A review of antibody variants against acyl-ACP thioesterase

The target was acyl-ACP thioesterase, possibly a single domain of it: MMKWAEVRELYPNKFIKFEVLDYNTIDNKRHVNDIAIIKVINDGKEAMKEFSLCKEGQFVYSTKNEQIAIEVVKYIGIRRSS

The starting antibody Fv, numbered sequentially along each chain, was: VH: EVQLVQSGAEVKKPGESLKISCKGSGYSFTSYRIGWVRQMPGKGLEWMGIINPANSDARYSPSFQGQVTISADKSISTAYLQWSSLKASDTAMYYCARYDFDDSAFDFWGQGTLVTVSS VL: DIQMTQSPSSLSASVGDRVTITCRASQSVGSKLNWYQQKPGKAPKLLIYAASNLQSGVPSRFSGSGSGTDFTLTISSLQPEDFATYYCQQDLFSPPTFGQGTKVEVK

Predicted complex (target, then binder):
């Protein structure tokens, strides 16, 4: 179980499927603190497939994102830094 | 000193319910997650799930999802593992263990609770 | 799930022997690899965390090494109290998984 910043250091430029273990809610967004990694994904097509298979509390994000903030009304999503 | 004390051994019949306990002392109970580990007779260790006692957020191995319930009562520094309907295949030793997030390891373990389920 | 395979499954050794146990992960787990000792009728005890860090109170004859997929637990000079079963565990991927164990027996 890890902080998002540590995951970014281990897996730069990857997609990560994870469970959110801890977060702070600010202005209807959940700012993710602690996660458990389910899968490390290299390919955008596979990331989209894994996103479609997410259960409640599971997400797929690129490690290009410095921070993860998830809309409270959105439960499953892939987010990428431009 | 950190201690995890588990409830005593149980002898049950198939179909009965059971709730076993794990009481933590000597540390801030809500500052550490508690995991549950199964050891079937003569077999290795299996991670069942983990709970954050601060908010009662429980997470399960896919193998145990829907098979058991993990809960905690932080007011008495106690975590629980429960079955609604025991099976003979639930016969095993069950350990609770304190999870150190920074070290990513179970640093202190309970003494175990032997659960025997037989006709 | 990540499979953890220990080698050997059992070994016989004498007091004073150097004992080496290996653990292989089915994919890289970085350094998120722990070692536990379990004596008969007792709870497991943490020996090594993060592949190579000695847990407080564990004798210095125990050491861990490796990263990625291949890890080693070494006991430099086996003592009578070291006859036990040893388990590796990865904690990078959910669910965390244990190796099948290595039993160290008296020769």

Nothing was tested at the bench, so every structure and every effect on binding here is a model's prediction.

The first variant was heavy R59->Q + heavy S104->I. R59, in CDR-H2, had formed a salt bridge with target E19, hydrogen-bonded to the V20 backbone and rested against L21. S104, in CDR-H3, had only grazed target M1. With these swaps, the complex was predicted to form far less readily, and no reliable binding mode emerged. Glutamine lacks arginine's charge and reach, and isoleucine may have crowded M1, but either swap could have been responsible. The starting design was retained.

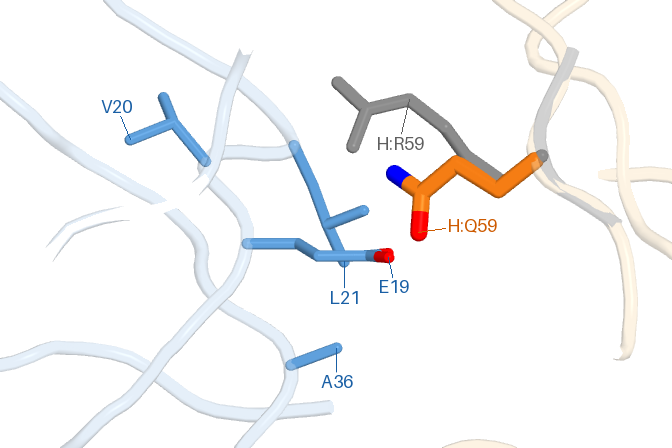
Heavy R59->Q, laid onto the earlier design's pose near target E19, V20, L21 and A36, with the old side chain gray, the new one orange and target residues blue. Throughout, dashed lines are the polar contacts of just the one model drawn; a bond that most other predictions lack is treated as absent in the text.

Light F93->L changed a CDR-L3 residue that had lain against target I37 and V40. In the prediction, this variant roughly matched the starting design. Leucine kept I37 but no longer reached V40, and light D91 lost its backbone hydrogen bond with target M1. A smaller hydrophobic group apparently sufficed, but with no gain F93 stayed.

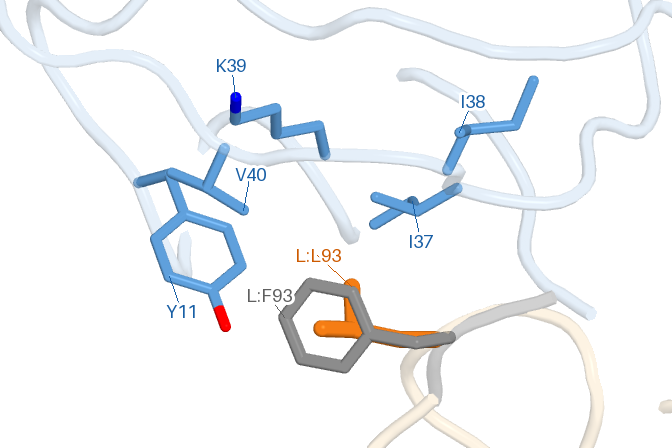
Light F93->L beside target Y11, I37, I38, K39 and V40.

Heavy D57->M replaced a CDR-H2 aspartate that had scarcely met target L21. Predicted affinity climbed. Methionine settled against target L21 and Y23, and heavy N55 gained a hydrogen bond to target D22, although light L92 lost contact with target M2. A flexible nonpolar chain probably suited this patch better than a carboxylate, which is costly to bury and may have been repelled by D22. This became the best design so far.

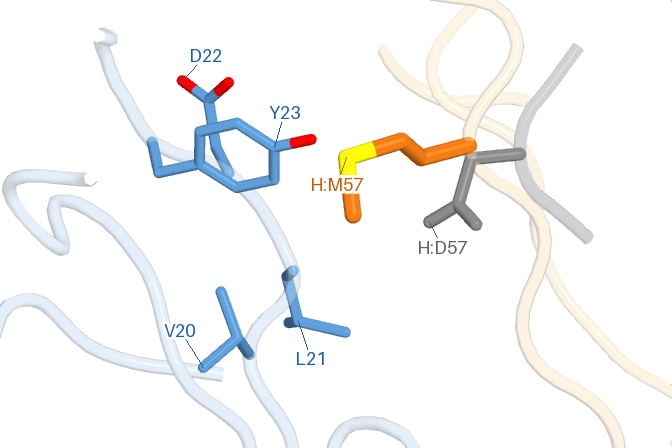
Heavy D57->M beside target V20, L21, D22 and Y23.

Heavy R33->L + heavy F101->Y came next. R33, in CDR-H1, had made a salt bridge with target D34, while F101, in CDR-H3, had contacted target M1, M2, K3 and D34. The modelled complex formed far less readily, and the antibody could not be placed with confidence. Leucine offered D34 no polar partner, and the tyrosine hydroxyl may have fitted poorly in a close-packed spot. The two effects could not be separated, and neither swap was kept.

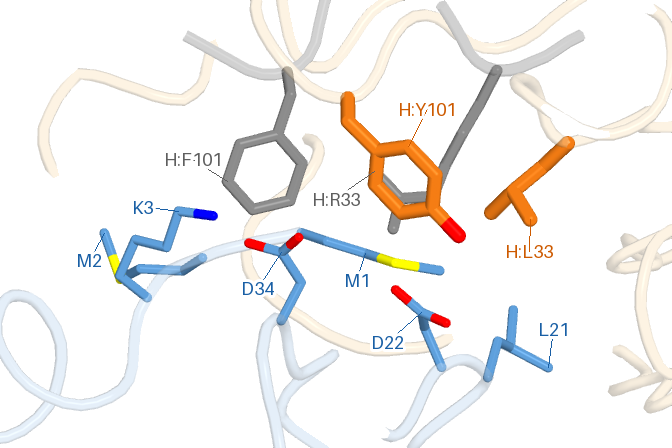
Heavy R33->L + heavy F101->Y with target M1, M2, K3, L21, D22 and D34.

Light S94->H altered a CDR-L3 serine that had hydrogen-bonded to target E19 and paired backbone to backbone with I37. The variant was predicted to underperform the best design so far. Histidine preserved both bonds and added contact with target E19 and A36, while light L92 regained target M2. The contacts did not explain the decline, though a rigid polar ring may have been an awkward fit. The swap was dropped.

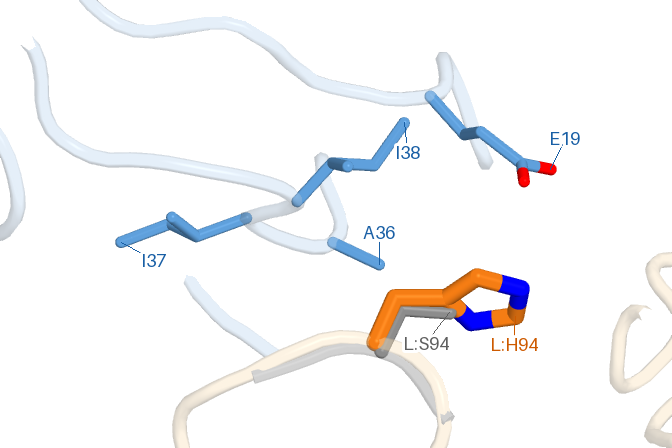
Light S94->H beside target E19, A36, I37 and I38.

Heavy R33->Y exchanged the arginine salt-bridged to target D34 for an aromatic residue. Computed affinity rose. Tyrosine hydrogen-bonded to D34 and lay against both it and target L21. Nearby, heavy N52 gained hydrogen bonds to target D22 and the L21 backbone, and heavy N55 also bonded to that backbone, while light K32 lost contact with target M2. The salt bridge was thus dispensable, probably because tyrosine still gave D34 a partner while covering nonpolar surface. Y33 joined M57 in the best design so far.

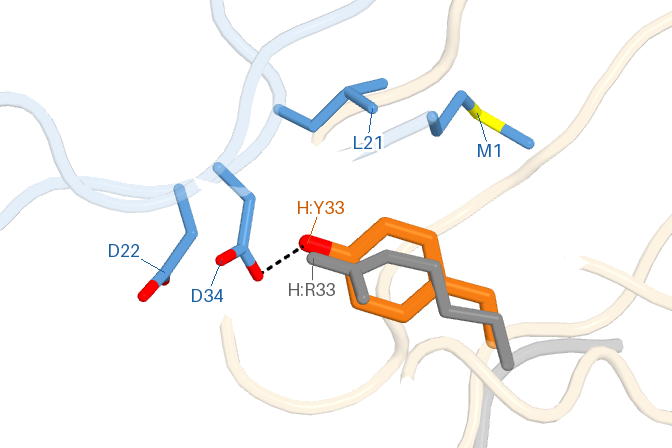
Heavy R33->Y with target M1, L21, D22 and D34.

Light L92->N replaced a CDR-L3 leucine that by then only brushed target M2, L10, Y11 and I37. The complex was expected to form about as readily as before. Asparagine made a hydrogen bond to target Y11, which perhaps only repaid the cost of shedding water. Leucine was retained.

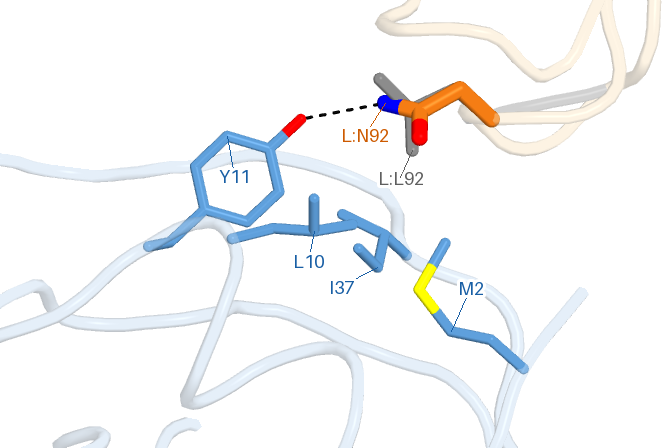
Light L92->N among target M2, L10, Y11 and I37.

Heavy I50->W enlarged a CDR-H2 side chain that had rested on target M1. By prediction, the variant fell far short of the best design so far, and it yielded no dependable pose. The indole was likely too large for the space beside M1, a residue that CDR-H3 also contacted. I50 stayed.

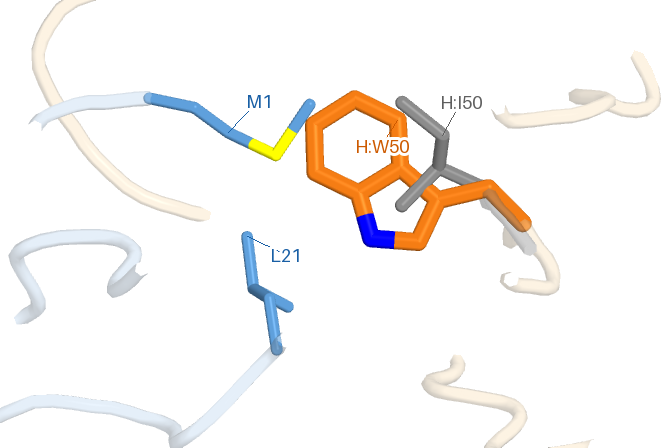
Heavy I50->W near target M1 and L21.

Light F93->W put a larger ring where phenylalanine had covered target I37 and V40. Modelled affinity slipped. Tryptophan spread across target I37, I38, K39 and V40, and light K32 and L92 both met target M2, but heavy N55 lost its bond to the target L21 backbone. Since leucine had been tolerated here, the extra bulk may have shifted the antibody at the expense of its heavy-chain grip. The swap was set aside.

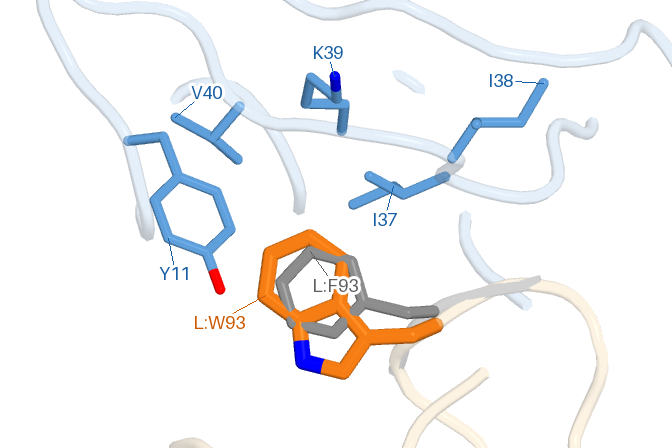
Light F93->W beside target Y11, I37, I38, K39 and V40.

Heavy M57->D restored the original aspartate where methionine had been contacting target V20, L21 and Y23. The predicted complex formed far less readily. Aspartate made only glancing contact with Y23, and heavy N55 again lost its bond to the target L21 backbone. This reinforced the inference that the patch favored a nonpolar side chain over a short acidic one, even with heavy Y33 present. M57 was kept.

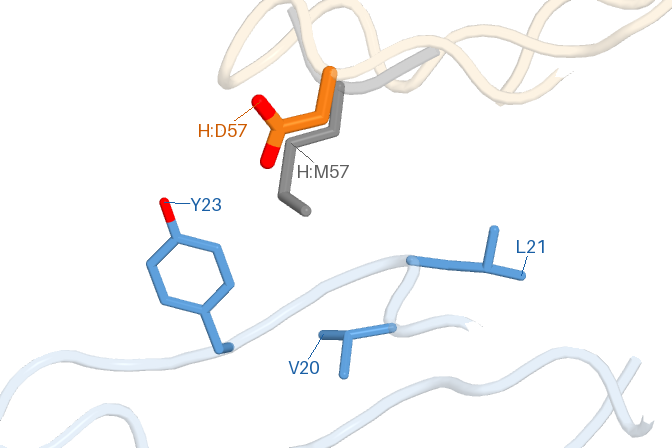
Heavy M57->D beside target V20, L21 and Y23.

Light S94->I + light P96->S changed CDR-L3 in two places. In the best design so far, S94 had touched target A36 and paired with the I37 backbone, while P96 had no lasting target contact. The variant was predicted to outperform that design. Isoleucine kept both interactions and reached target I38, and S96 stayed clear of the target. Light K32 and L92 gained contact with target M2, and light D91 with M1. Better hydrophobic coverage was a plausible reason, but removing proline could also have let the loop adjust, so neither swap could take sole credit. Both were carried forward.

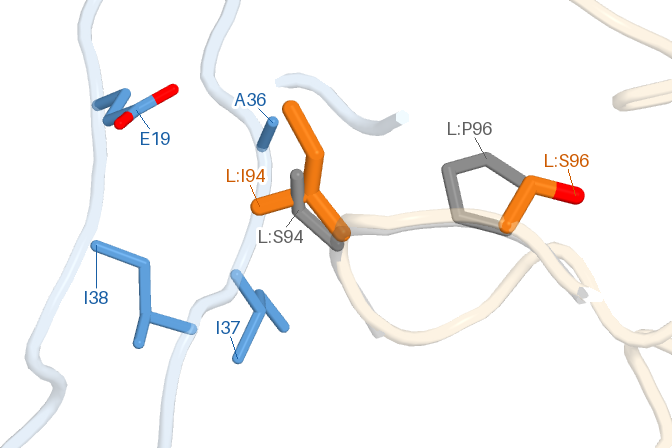
Light S94->I + light P96->S with target E19, A36, I37 and I38.

Heavy M57->D + light I94->D placed an acid on each chain. M57 had lain against target V20 and Y23, and I94 against A36 and I38, with its backbone bonded to I37. Predicted affinity fell steeply, and no trustworthy pose was found. Both swaps put charge on nonpolar patches near acidic target residues, D22 and E19 respectively. Heavy M57->D had already been very damaging alone, so the share due to light D94 was unknown. Both were discarded.

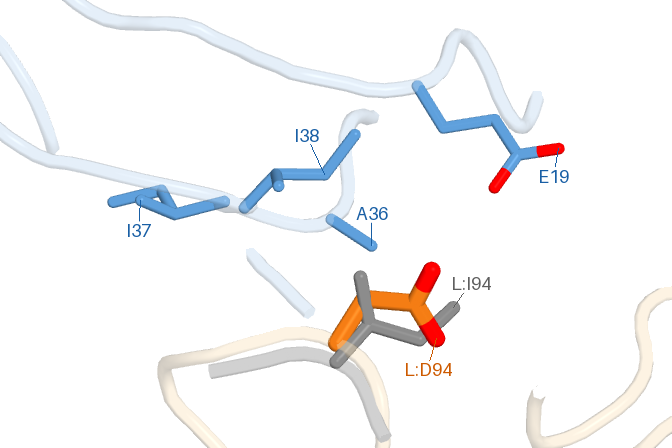
Light I94->D beside target E19, A36, I37 and I38.

Light L92->N was tried again, now in a design where leucine contacted target M2. The computed complex formed about as readily. Asparagine again hydrogen-bonded to target Y11, while light D91 lost its packing against target M1 and heavy S104 lost a hydrogen bond to the M1 backbone. The position seemed to accept either a nonpolar contact or a polar one, and L92 remained.

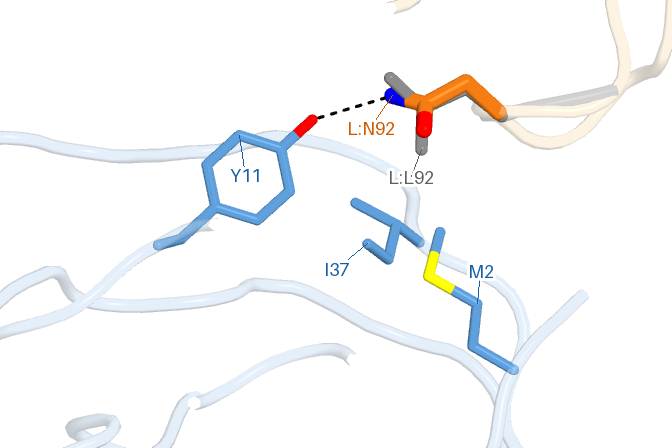
Light L92->N among target M2, Y11 and I37.

Light N53->K added a positive charge in CDR-L2, where asparagine had no persistent contact with the target. The prediction put this variant about level with the best design so far. Lysine found no partner either, presumably being too far away, and the bond from heavy S104 to the target M1 backbone disappeared without evident cost. The swap was not adopted.

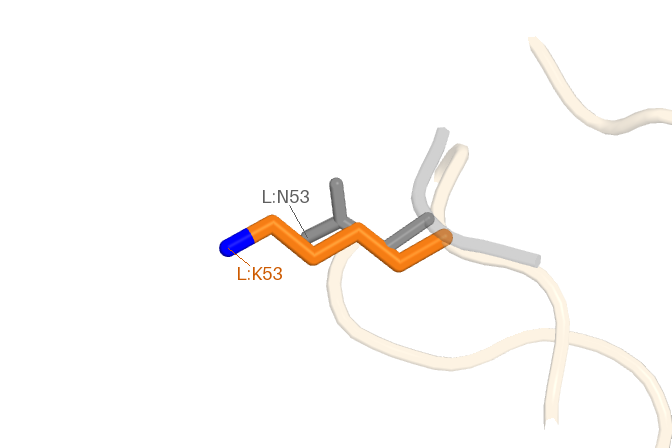
Light N53->K, with no target residue close enough to be drawn.

Light I94->V trimmed one carbon from the side chain that had contacted target A36 and I38. Expected affinity slipped. Valine retained both contacts and the backbone bond with target I37. Heavy S104 lost its bond to target M1, but that had also happened in variants that held level. More likely, the shorter side chain filled the space less well, which suggested that isoleucine itself mattered. I94 was kept.

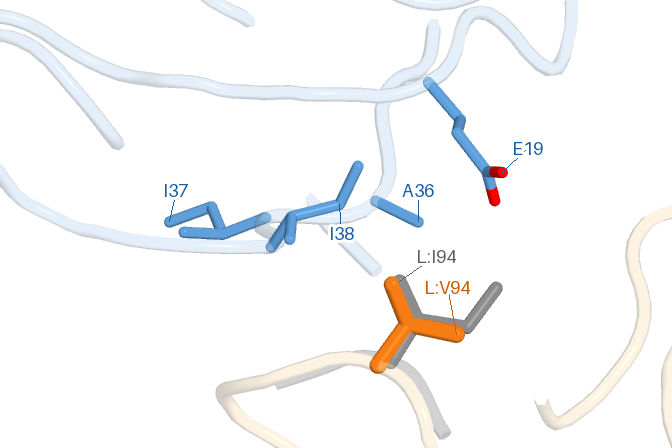
Light I94->V beside target E19, A36, I37 and I38.

The best design overall carried heavy R33->Y + heavy D57->M + light S94->I + light P96->S. It had a confidently modelled interface and was predicted to bind far better than the start.

Its sequence was: VH: EVQLVQSGAEVKKPGESLKISCKGSGYSFTSYYIGWVRQMPGKGLEWMGIINPANSMARYSPSFQGQVTISADKSISTAYLQWSSLKASDTAMYYCARYDFDDSAFDFWGQGTLVTVSS VL: DIQMTQSPSSLSASVGDRVTITCRASQSVGSKLNWYQQKPGKAPKLLIYAASNLQSGVPSRFSGSGSGTDFTLTISSLQPEDFATYYCQQDLFIPSTFGQGTKVEVK

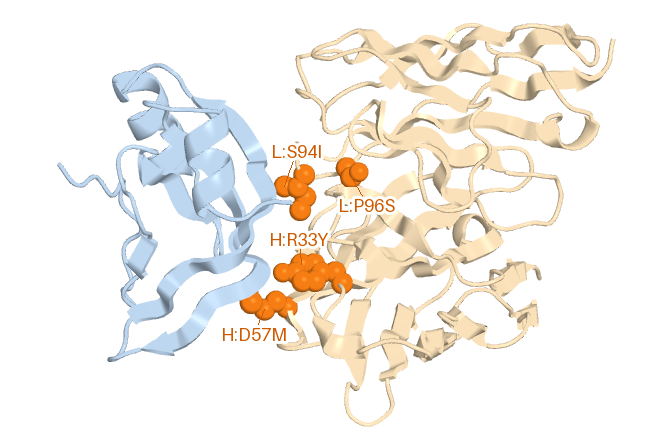
The whole final complex, with the target pale blue, the binder pale orange and side chains that differ from the start shown as orange spheres.

The predictions favored a binder that covered three parts of this target. Along the target's E19 to Y23 strand and neighboring D34, they favored nonpolar methionine at heavy 57 and tyrosine at heavy 33, which combined a ring against L21 with a hydrogen bond to D34. Heavy N52, N55 and R59 supplied further hydrogen bonds to that strand. On the target's A36 to V40 strand, they favored isoleucine at light 94, modelled alongside light S96, with its backbone paired to I37. Phenylalanine or leucine served at light 93. At the target's N-terminus, heavy I50, Y99 and F101 and light D91 surrounded M1, and position 50 appeared to have little room for extra bulk.

The swaps to avoid, by these predictions, were aspartate at heavy 57, tryptophan at heavy 50 or light 93, and histidine or valine at light 94. Heavy R59, F101 and S104 were changed only in pairs that fared very poorly, so they warranted caution, though their individual importance was unresolved. Light 92 and 53 tolerated the swaps tried but gained nothing. Overall, the predictions favored well-fitted nonpolar side chains with the hydrogen bonds to the target's strands intact, and extra contacts alone did not ensure a better design.